# Mutating an antibody Fv against an Enterobacterales transcriptional regulator

The target was a transcriptional regulator from Enterobacterales.

Target sequence: MTELNLLQTQADKAAALLKTLSHTQRLMILCVLIDKPGTEAGELTRISGLSASATSQHLARMKSEGLIEGIREARFIRYHIKNEAIFAVVQTLKNIYCPGE

Starting Fv, numbered sequentially along each chain: VH: EVKLVESGPELKKPGETVKISCKASGFIFTVFLMNWVKQAPGKGLKWMGWIDAGTGKPTYADDFKGRFAFSLETSASTAYLQINNLKNEDTATYFCARIFKPTPDLDYWGQGTTLTVSS VL: DIVMTQAPATLSVTPGDRVSLSCRASQSVSHDLYWYQQKSHESPRLLLKYGNSLESGIPSRFSGSGSGSDFTLTINSVEPEDVGMYYCQNYKDGIVTFGGGTKLEIK

The two are predicted to dock like this:
């Protein structure tokens, strides 16, 4: 693999990550999970402003992409960010757009 | 591959100072909490506290608010434990371990640094 | 100020036995309970997360149960290599707390 091909592979990974983040409701969910790891699905639904079904679809998508994990606690599912790169990027965006939090 | 590599064994006398290092590789250092854990010979694990690798802010367990200082060299992905005014009861193995900030488990540990304090 | 109490202090077993190690918290910790194994002269190794979630690479003979204040680590069929110390750990309000440990040994 040439150095240019390696750079392209790395750029593709970064671009895929950014594409996943380019959605307001997913960013809101991730920001909440930075501040309150283990927030349960009902609270995330309330904060997102979407229906329970739509919020559930965003959570399922991020879980299938390896960005978050869900832990069952009795009748609740609590979510944690799993991906280090997503955490780093979203924290940076929070610091830029939401200073003082 | 995640690694936490600690500095080698230390032999010290009471009243001296020691500085133990923990060099990290294979992960995004700044999104982790770097923990220190003490294990005296034949005893259990005792959490000493952590340092936030992103902010440099330390948090000490109550029993370790005093002679103990955590620090970082972020450019080298290295955490430090300094113990001042060493006492015989500081004889122990000291582990570093990481916590990914949103998940409070200690998933990777250093190999431990053995410190012996004797006259 | 959570106190984690592990019992028994020592457990002597025969290979193949099903064994259970207890960890009790002085107050509810929900599912913020983690289990570690430490073999002689080694670093601790994470076994279970959130009371019952098996860490990647850990044999399936290990399992966890419980929630709130009472947790159990079960080894379904003990192997000779399972000898060592077992610690539970909680996290609450910025404080990490370990239990006193249970020593598992083979008769």
């Amino acid at each position: 693999m040439t150095e240019l091909n390696l750079l392209q592979t790395q750029a593709d990974k970064a671009a895929a990550l950014l594409k996943t983040l380019s959605h307001t409701q997913r960013l809101m969910i991730l920001c909440v999970l930075i501040d309150k790891p283990g927030t349960e699905a009902g609270e995330l639904t309330r904060i997102s402003g979407l229906s329970a079904s739509a919020t559930s679809q965003h959570l399922a998508r991020m879980k299938s992409e390896g960005l978050i994990e869900g832990i069952r606690e009795a009748r609740f599912i609590r979510y944690h960010i799993k991906n280090e790169a997503i955490f780093a990027v979203v924290q940076t965006l929070k610091n830029i757009y939401c200073p003082g939090e | 591959e995640v690694k936490l590599v600690e500095s080698g064994p230390e032999l010290k006398k009471p009243g001296e100072t020691v500085k133990i290092s923990c060099k990290a590789s294979g992960f995004i250092f700044t999104v982790f909490l770097m923990n220190w854990v003490k294990q005296a010979p034949g005893k259990g694990l005792k959490w000493m506290g952590w340092i936030d690798a992103g902010t440099g802010k330390p948090t000490y367990a109550d029993d370790f608010k005093g002679r103990f200082a955590f620090s970082l060299e972020t450019s080298a992905s290295t955490a430090y434990l300094q113990i001042n005014n060493l006492k015989n009861e500081d004889t122990a193995t000291y582990f570093c371990a990481r916590i990914f900030k949103p998940t409070p488990d200690l998933d990777y540990w250093g190999q431990g640094t053995t410190l012996t304090v004797s006259s | 100020d959570i106190v984690m109490t592990q019992a028994p202090a020592t457990l002597s077993v025969t290979p193949g036995d099903r064994v259970s190690l207890s960890c009790r918290a002085s107050q509810s910790v929900s599912h913020d309970l983690y289990w570690y194994q430490q073999k002689s002269h080694e670093s601790p190794r994470l076994l279970l997360k959130y009371g019952n979630s098996l860490e990647s690479g850990i044999p399936s003979r290990f399992s966890g149960s419980g929630s709130g204040s009472d947790f159990t680590l079960t080894i379904n069929s003990v192997e000779p290599e399972d000898v060592g110390m077992y610690y539970c750990q909680n996290y609450k309000d910025g404080i990490v707390t370990f239990g006193g440990g249970t020593k598992l040994e083979i008769k």

All structures and outcomes came from a model's prediction and scoring of the interface, and none was checked by experiment.

## Step 1: VH Phe100Met

With VH Phe100Met, predicted affinity was far lower than for the starting design, which remained the reference. Phe100, in CDR-H3, had packed against the target from Ile81 to Glu84 and against Phe87, where a loop runs into a helix. The methionine variant could not be placed with confidence. Methionine is hydrophobic too, but a flexible chain may be a poor substitute for a broad, rigid ring here.

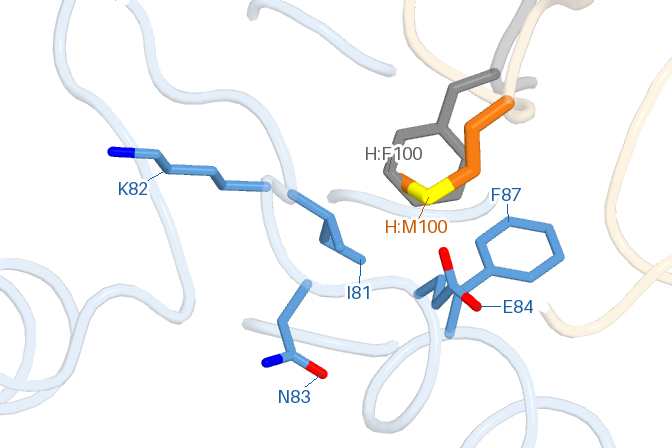
VH Phe100Met beside target Ile81 to Glu84 and Phe87, with the old side chain gray, the new one orange and target residues blue. In every panel, a dashed line is a polar contact in that particular model; the text follows the consensus of the predictions, so the two can differ.

## Step 2: VL His31Ile

VL His31Ile came out ahead in the prediction and became the reference. In CDR-L1, His31 had both hydrogen-bonded to and packed against Glu73, on a target strand. Isoleucine kept only the packing. An exposed hydrogen bond often gains little over bonding to water, so nonpolar contact with the glutamate's carbon chain may have been worth more.

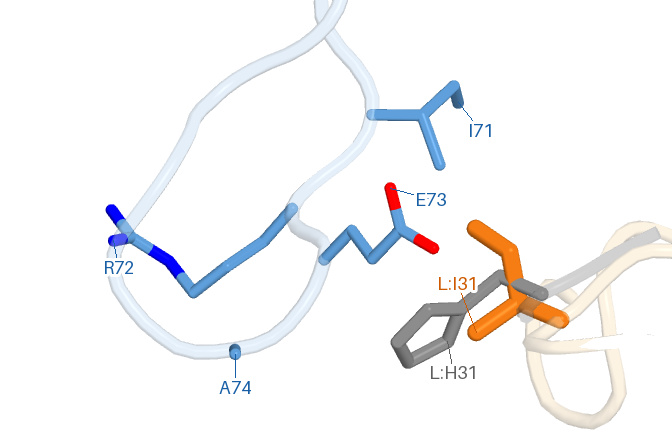
VL His31Ile with target Ile71, Arg72, Glu73 and Ala74.

## Step 3: VH Phe100Ser

VH Phe100Ser was predicted to impair binding severely and was discarded. The ring's contacts with target Ile81 to Glu84 and Phe87 gave way to an uncertain pose. Serine is small and polar and could cover little of that surface, which supported the idea that the ring served as an anchor.

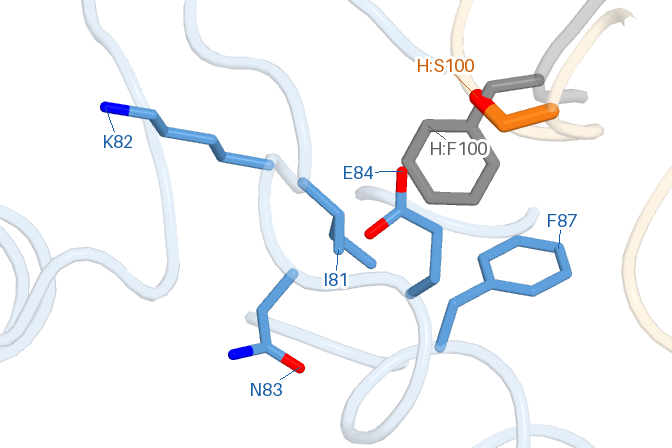
VH Phe100Ser with target Ile81 to Glu84 and Phe87.

## Step 4: VH Val31Phe

VH Val31Phe was far inferior by the score, so valine stayed. This CDR-H1 residue had rested on Phe87 and Ala88 of the target helix, and no reliable complex emerged with phenylalanine. The site probably had room for a compact hydrophobic group but too little for a ring.

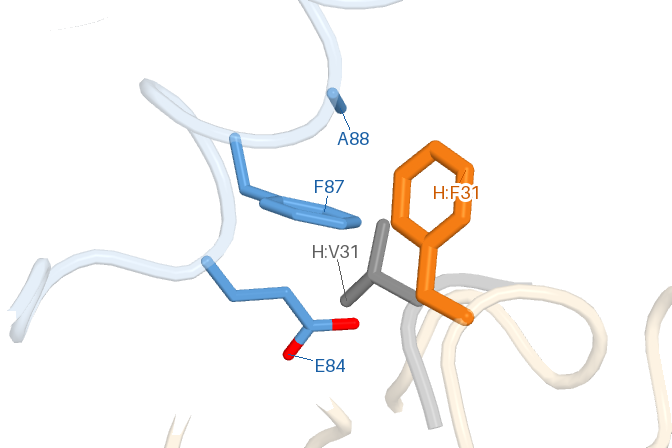
VH Val31Phe near target Glu84, Phe87 and Ala88.

## Step 5: VH Pro102Ile + VL Ser30Tyr

The pair VH Pro102Ile + VL Ser30Tyr fell far behind in the prediction, and neither was kept. In the reference, Pro102 of CDR-H3 packed against target Pro37 and Phe87, while Ser30 of CDR-L1 hydrogen-bonded to target Glu73. The variant had no dependable pose. Both mutations added bulk, and either or both could have crowded the interface.

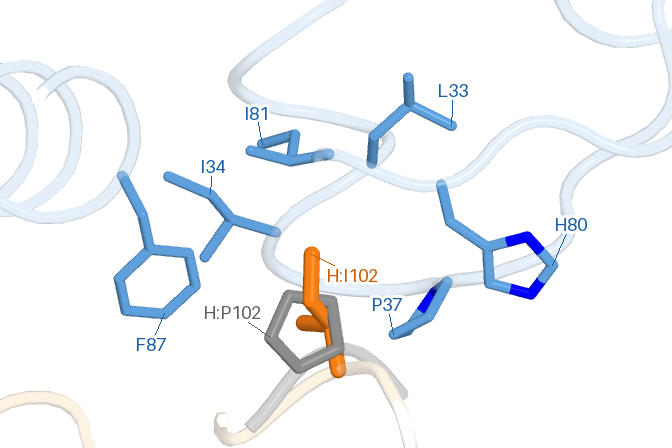
VH Pro102Ile among target Pro37, His80, Ile81 and Phe87.

## Step 6: VL Ser53Ile

Predicted affinity was higher with VL Ser53Ile, which was carried forward. Ser53, in CDR-L2, had made no consistent contact with the target. Isoleucine reached Ile71 on a target strand, and VL Ile31 also gained packing against target Arg78. Burying one aliphatic side chain against another was a plausible source of the gain, especially as it displaced no existing contact.

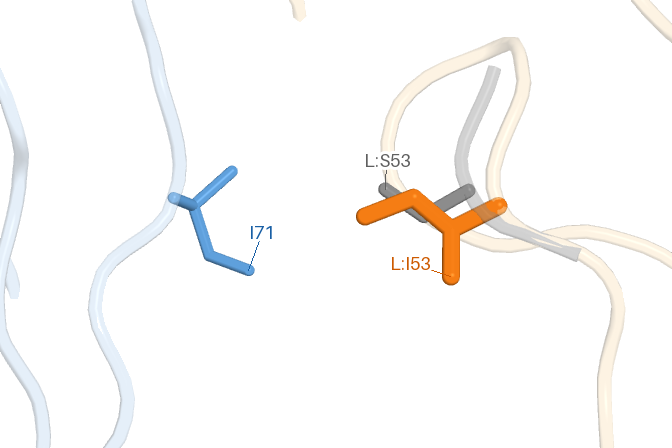
VL Ser53Ile facing target Ile71.

## Step 7: VH Pro102Ala

VH Pro102Ala left predicted affinity about level, and the reference stood. Proline had touched target Pro37 and Phe87. Alanine kept Phe87 and gave up Pro37, but packed against target Ile81 and made a backbone hydrogen bond to target His80. The exchange appeared even, suggesting that the loop did not depend on proline's rigidity.

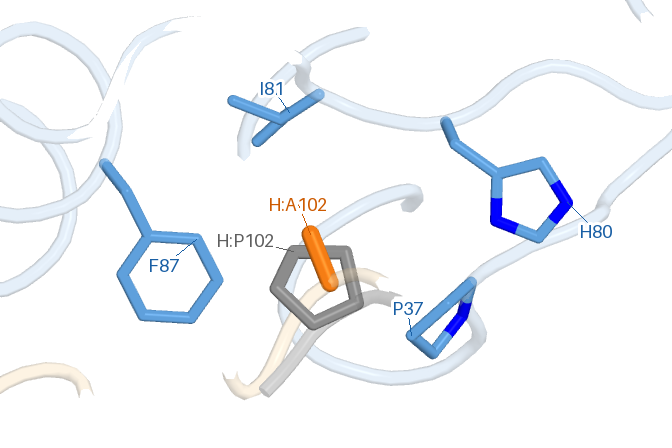
VH Pro102Ala with target Pro37, His80, Ile81 and Phe87.

## Step 8: VH Phe32Val + VH Phe100Tyr

Together, VH Phe32Val + VH Phe100Tyr were predicted to impair binding greatly, and both were dropped. Phe32 of CDR-H1 had leaned on target Glu84, and Phe100 on target Lys82, Glu84 and Phe87. The model found no convincing placement for the variant. Tyrosine keeps the ring but adds a hydroxyl that needs room and a polar partner, although its effect could not be separated from that of the valine.

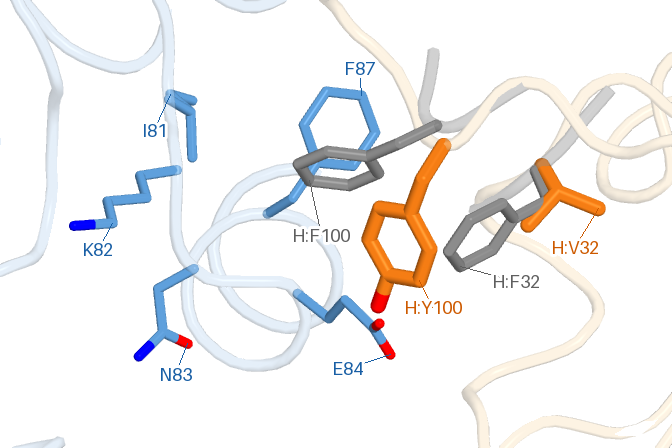
VH Phe32Val + VH Phe100Tyr overlaid on the reference pose, near target Ile81 to Glu84 and Phe87.

## Step 9: VL Ser30Gly

By the score, VL Ser30Gly was on a par with the reference and did not replace it. The serine's hydrogen bond to target Glu73 disappeared, leaving glycine only grazing that residue, and VL Ile31 lost its packing against target Arg78. Neither contact seemed essential. As in step 2, a hydrogen bond to Glu73 could be given up without a predicted penalty.

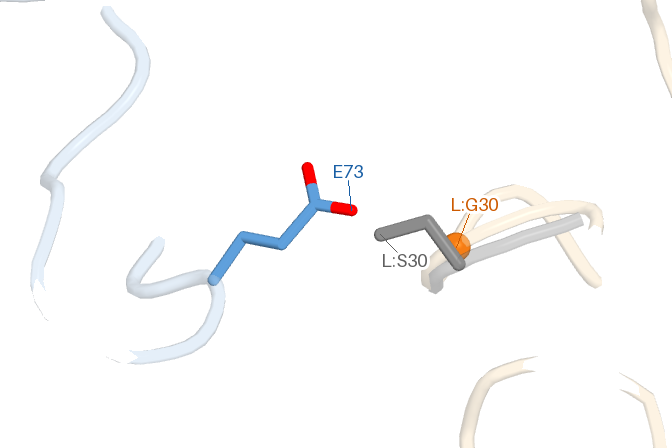
VL Ser30Gly next to target Glu73.

## Step 10: VH Phe100Gly + VL Ser30Phe

Predicted affinity was much lower for VH Phe100Gly + VL Ser30Phe, and the pair was set aside. Glycine removed the ring that had packed against target Lys82, Glu84 and Phe87, while phenylalanine replaced the serine bonded to target Glu73. The resulting pose was unreliable. Steps 1 and 3 suggested that losing Phe100 could be enough, so little could be concluded about VL Phe30.

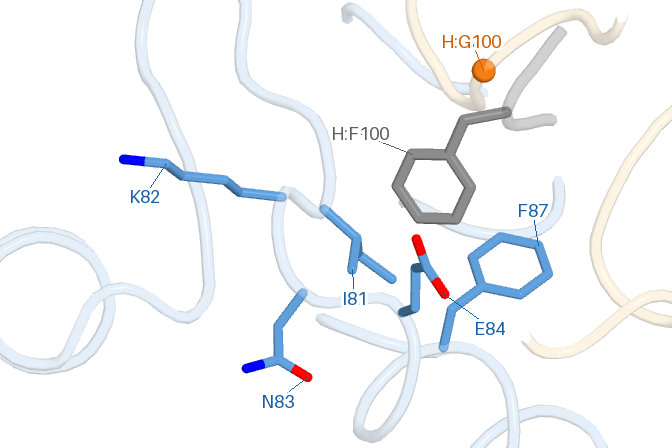
VH Phe100Gly overlaid on the reference pose, beside target Ile81 to Glu84 and Phe87.

## Step 11: VL Ser30Thr + VL Ile31His

VL Ser30Thr + VL Ile31His came out far behind in the prediction, leaving the reference unchanged. Threonine preserved the hydrogen bond to target Glu73 and added packing there. Histidine still touched Glu73 but lacked isoleucine's contact with target Arg78, and the salt bridge from VL Asp32 to Arg78 was lost. Meanwhile VH Phe100 gained contact with target Asn83, and the VH Pro102 backbone bonded to target His80.

The broken salt bridge may have contributed, and the direction agreed with the preference for isoleucine in step 2. With both neighbors changed, however, the drop could not be assigned to either.

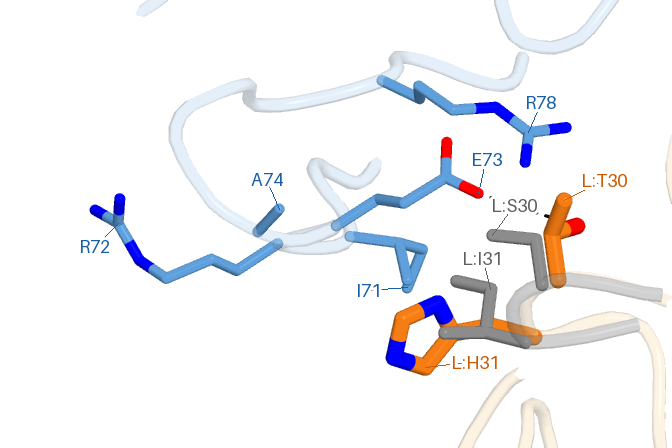
VL Ser30Thr + VL Ile31His with target Ile71, Glu73 and Arg78.

## Step 12: VH Thr103Leu

VH Thr103Leu made no appreciable difference to predicted binding and was not adopted. Leucine packed against target His80, as threonine had at this CDR-H3 position. VH Phe100 picked up target Asn83, and VH Pro102 gained packing with target Ile81 and a backbone bond to His80. Against that, VL Ile31 lost target Arg78 and VL Tyr50 lost His80. The larger side chain seemed only to redistribute contacts.

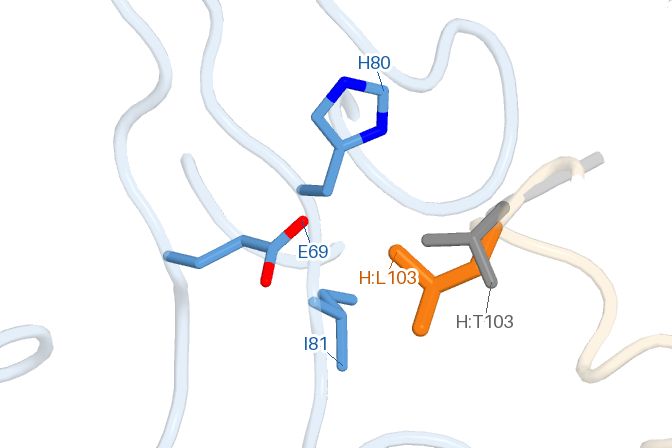
VH Thr103Leu near target Glu69, His80 and Ile81.

## Step 13: VH Pro102Gly

The prediction for VH Pro102Gly was roughly tied with the reference, so proline stayed. Packing against target Pro37 and Phe87 vanished, but the glycine backbone hydrogen-bonded to target His80, and VL Tyr50 also bonded to that histidine. These polar contacts may have made up for the missing side chain.

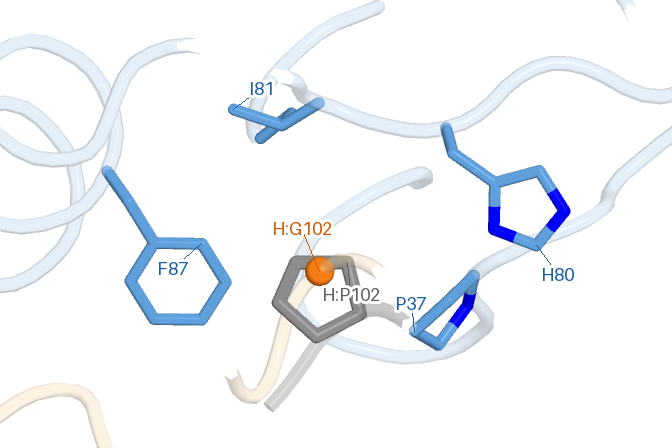
VH Pro102Gly with target Pro37, His80, Ile81 and Phe87.

## Step 14: VH Phe32Ser + VH Asp105Tyr

VH Phe32Ser + VH Asp105Tyr was superior by the score and became the reference. Serine gave up Phe32's packing against target Glu84, and CDR-H3 position 105 had no lasting target contact as either aspartate or tyrosine. Elsewhere, VH Val31 gained contact with Glu84, and VH Pro102 took up packing against target His80 as VL Tyr50 lost it.

These contacts did not clearly explain the gain. The loops may have settled differently, or removing a negative charge may have eased the approach to Glu84, but neither mutation was tested alone.

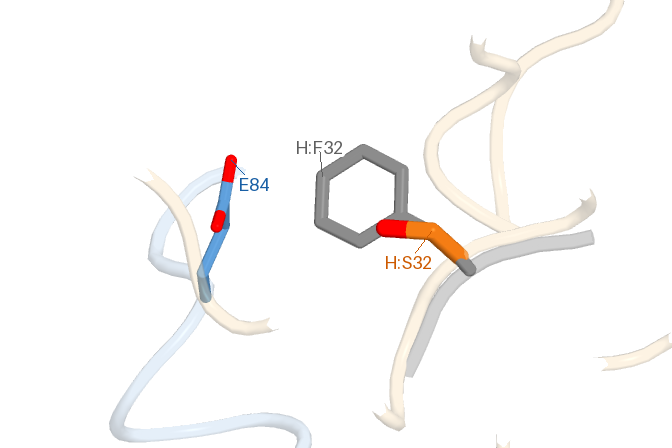
VH Phe32Ser beside target Glu84.

## Step 15: VH Pro102Ser

With VH Pro102Ser, predicted affinity held about steady, and the reference was retained. Proline had packed against target Pro37, His80 and Phe87. Serine touched target Ile81 and Phe87, bonded to His80 through its own backbone, and hydrogen-bonded to the backbone of Ile81. VH Ile28 also reached target Ala88, and VH Phe100 reached Ile81. The added contacts brought no net advantage, perhaps because burying a hydroxyl costs about as much as its bond returns.

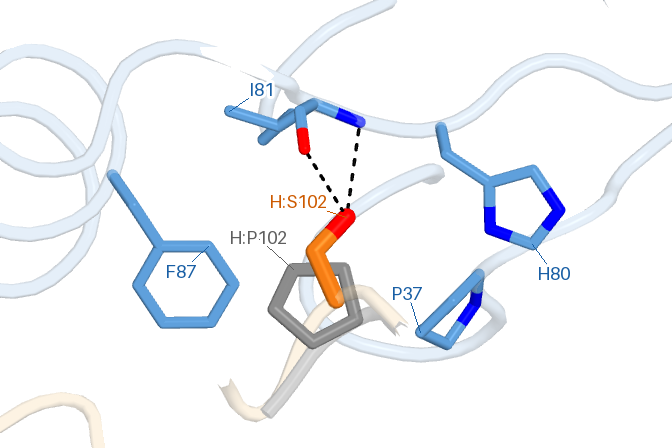
VH Pro102Ser among target Pro37, His80, Ile81 and Phe87.

## Step 16: VH Arg98Leu

VH Arg98Leu was predicted to impair binding sharply and was rejected. Arg98, at the base of CDR-H3, had formed a salt bridge with Glu84 on the target helix. With leucine, the model could not settle on a binding mode. A short, neutral side chain would leave that carboxylate without its partner amid the surrounding VH residues, and might also support the loop less well.

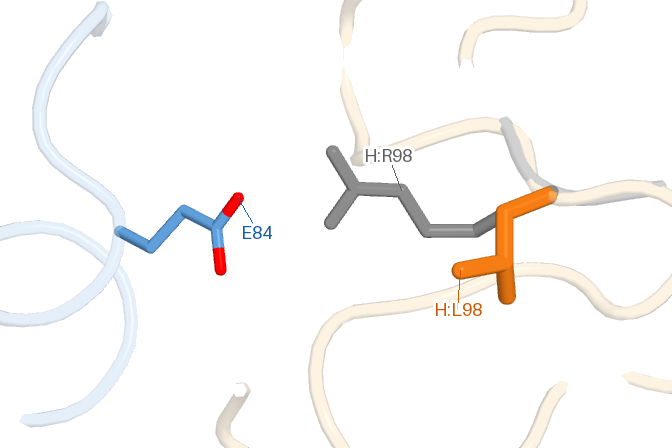
VH Arg98Leu overlaid on the reference pose, opposite target Glu84.

## Step 17: VH Val31Phe

Applied to the current reference, VH Val31Phe gave far lower predicted affinity and was not kept. Valine by now packed against target Glu84 as well as Phe87 and Ala88, and the phenylalanine variant again lacked a trustworthy pose. Shrinking the neighboring VH residue 32 had apparently not made room for a ring against the helix.

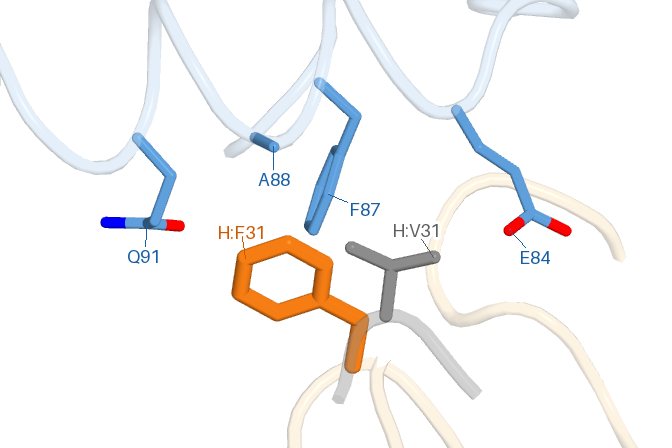
VH Val31Phe with target Glu84, Phe87, Ala88 and Gln91.

## Step 18: VH Phe100Lys

VH Phe100Lys finished far behind in the prediction, and the reference stood. Phenylalanine had packed against target Lys82, Glu84 and Phe87, whereas the lysine variant could not be positioned reliably. Lysine might in principle pair with Glu84, but it would also bring a positive charge near Lys82. Like methionine and serine, it lacked the flat aromatic surface this site seemed to need.

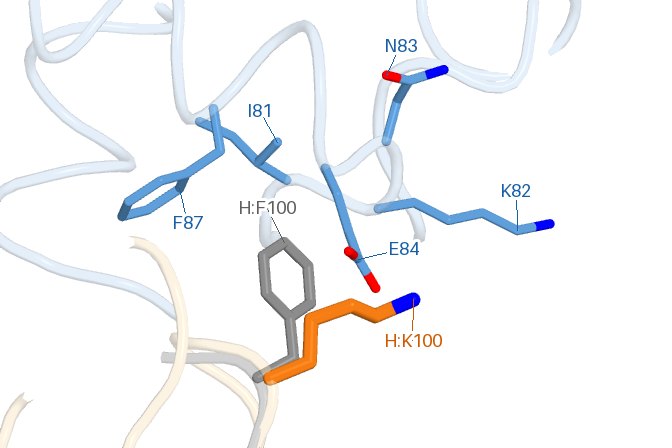
VH Phe100Lys overlaid on the reference pose, beside target Ile81 to Glu84 and Phe87.

## The final design and what the target wants

The best design was the reference from step 14, carrying VH Phe32Ser + VH Asp105Tyr + VL His31Ile + VL Ser53Ile. It was far superior to the start by the score, and its interface was predicted with confidence.

Final Fv: VH: EVKLVESGPELKKPGETVKISCKASGFIFTVSLMNWVKQAPGKGLKWMGWIDAGTGKPTYADDFKGRFAFSLETSASTAYLQINNLKNEDTATYFCARIFKPTPYLDYWGQGTTLTVSS VL: DIVMTQAPATLSVTPGDRVSLSCRASQSVSIDLYWYQQKSHESPRLLLKYGNILESGIPSRFSGSGSGSDFTLTINSVEPEDVGMYYCQNYKDGIVTFGGGTKLEIK

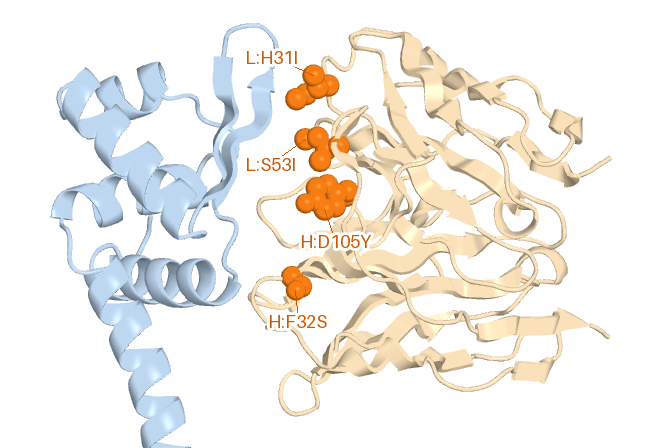
The whole final complex, with the target pale blue, the binder pale orange and side chains that differ from the start as orange spheres.

Around the target's Glu84 and Phe87, the predictions favored phenylalanine at VH 100, a compact hydrophobic valine at VH 31, and arginine at VH 98 to pair with Glu84. VH Ile28 and VH Lys101 also contacted this helix but were never varied. VH Ser32 and VH Tyr105 were favored as a pair, without steady target contacts of their own.

Along the target strands, the predictions favored isoleucine at VL 31, against Glu73 and Arg78, and at VL 53, joining VL Tyr50 on Ile71. The salt bridge from VL Asp32 to Arg78 seemed worth preserving, though it was not tested directly. There was latitude for small residues at VH 102, glycine at VL 30 and leucine at VH 103, none with a predicted gain.

The predictions argued against replacing VH Phe100, removing the charge at VH 98 or putting a ring at VH 31. Bulky residues at VH 102 and VL 30 also called for caution, although they fared poorly only in combinations.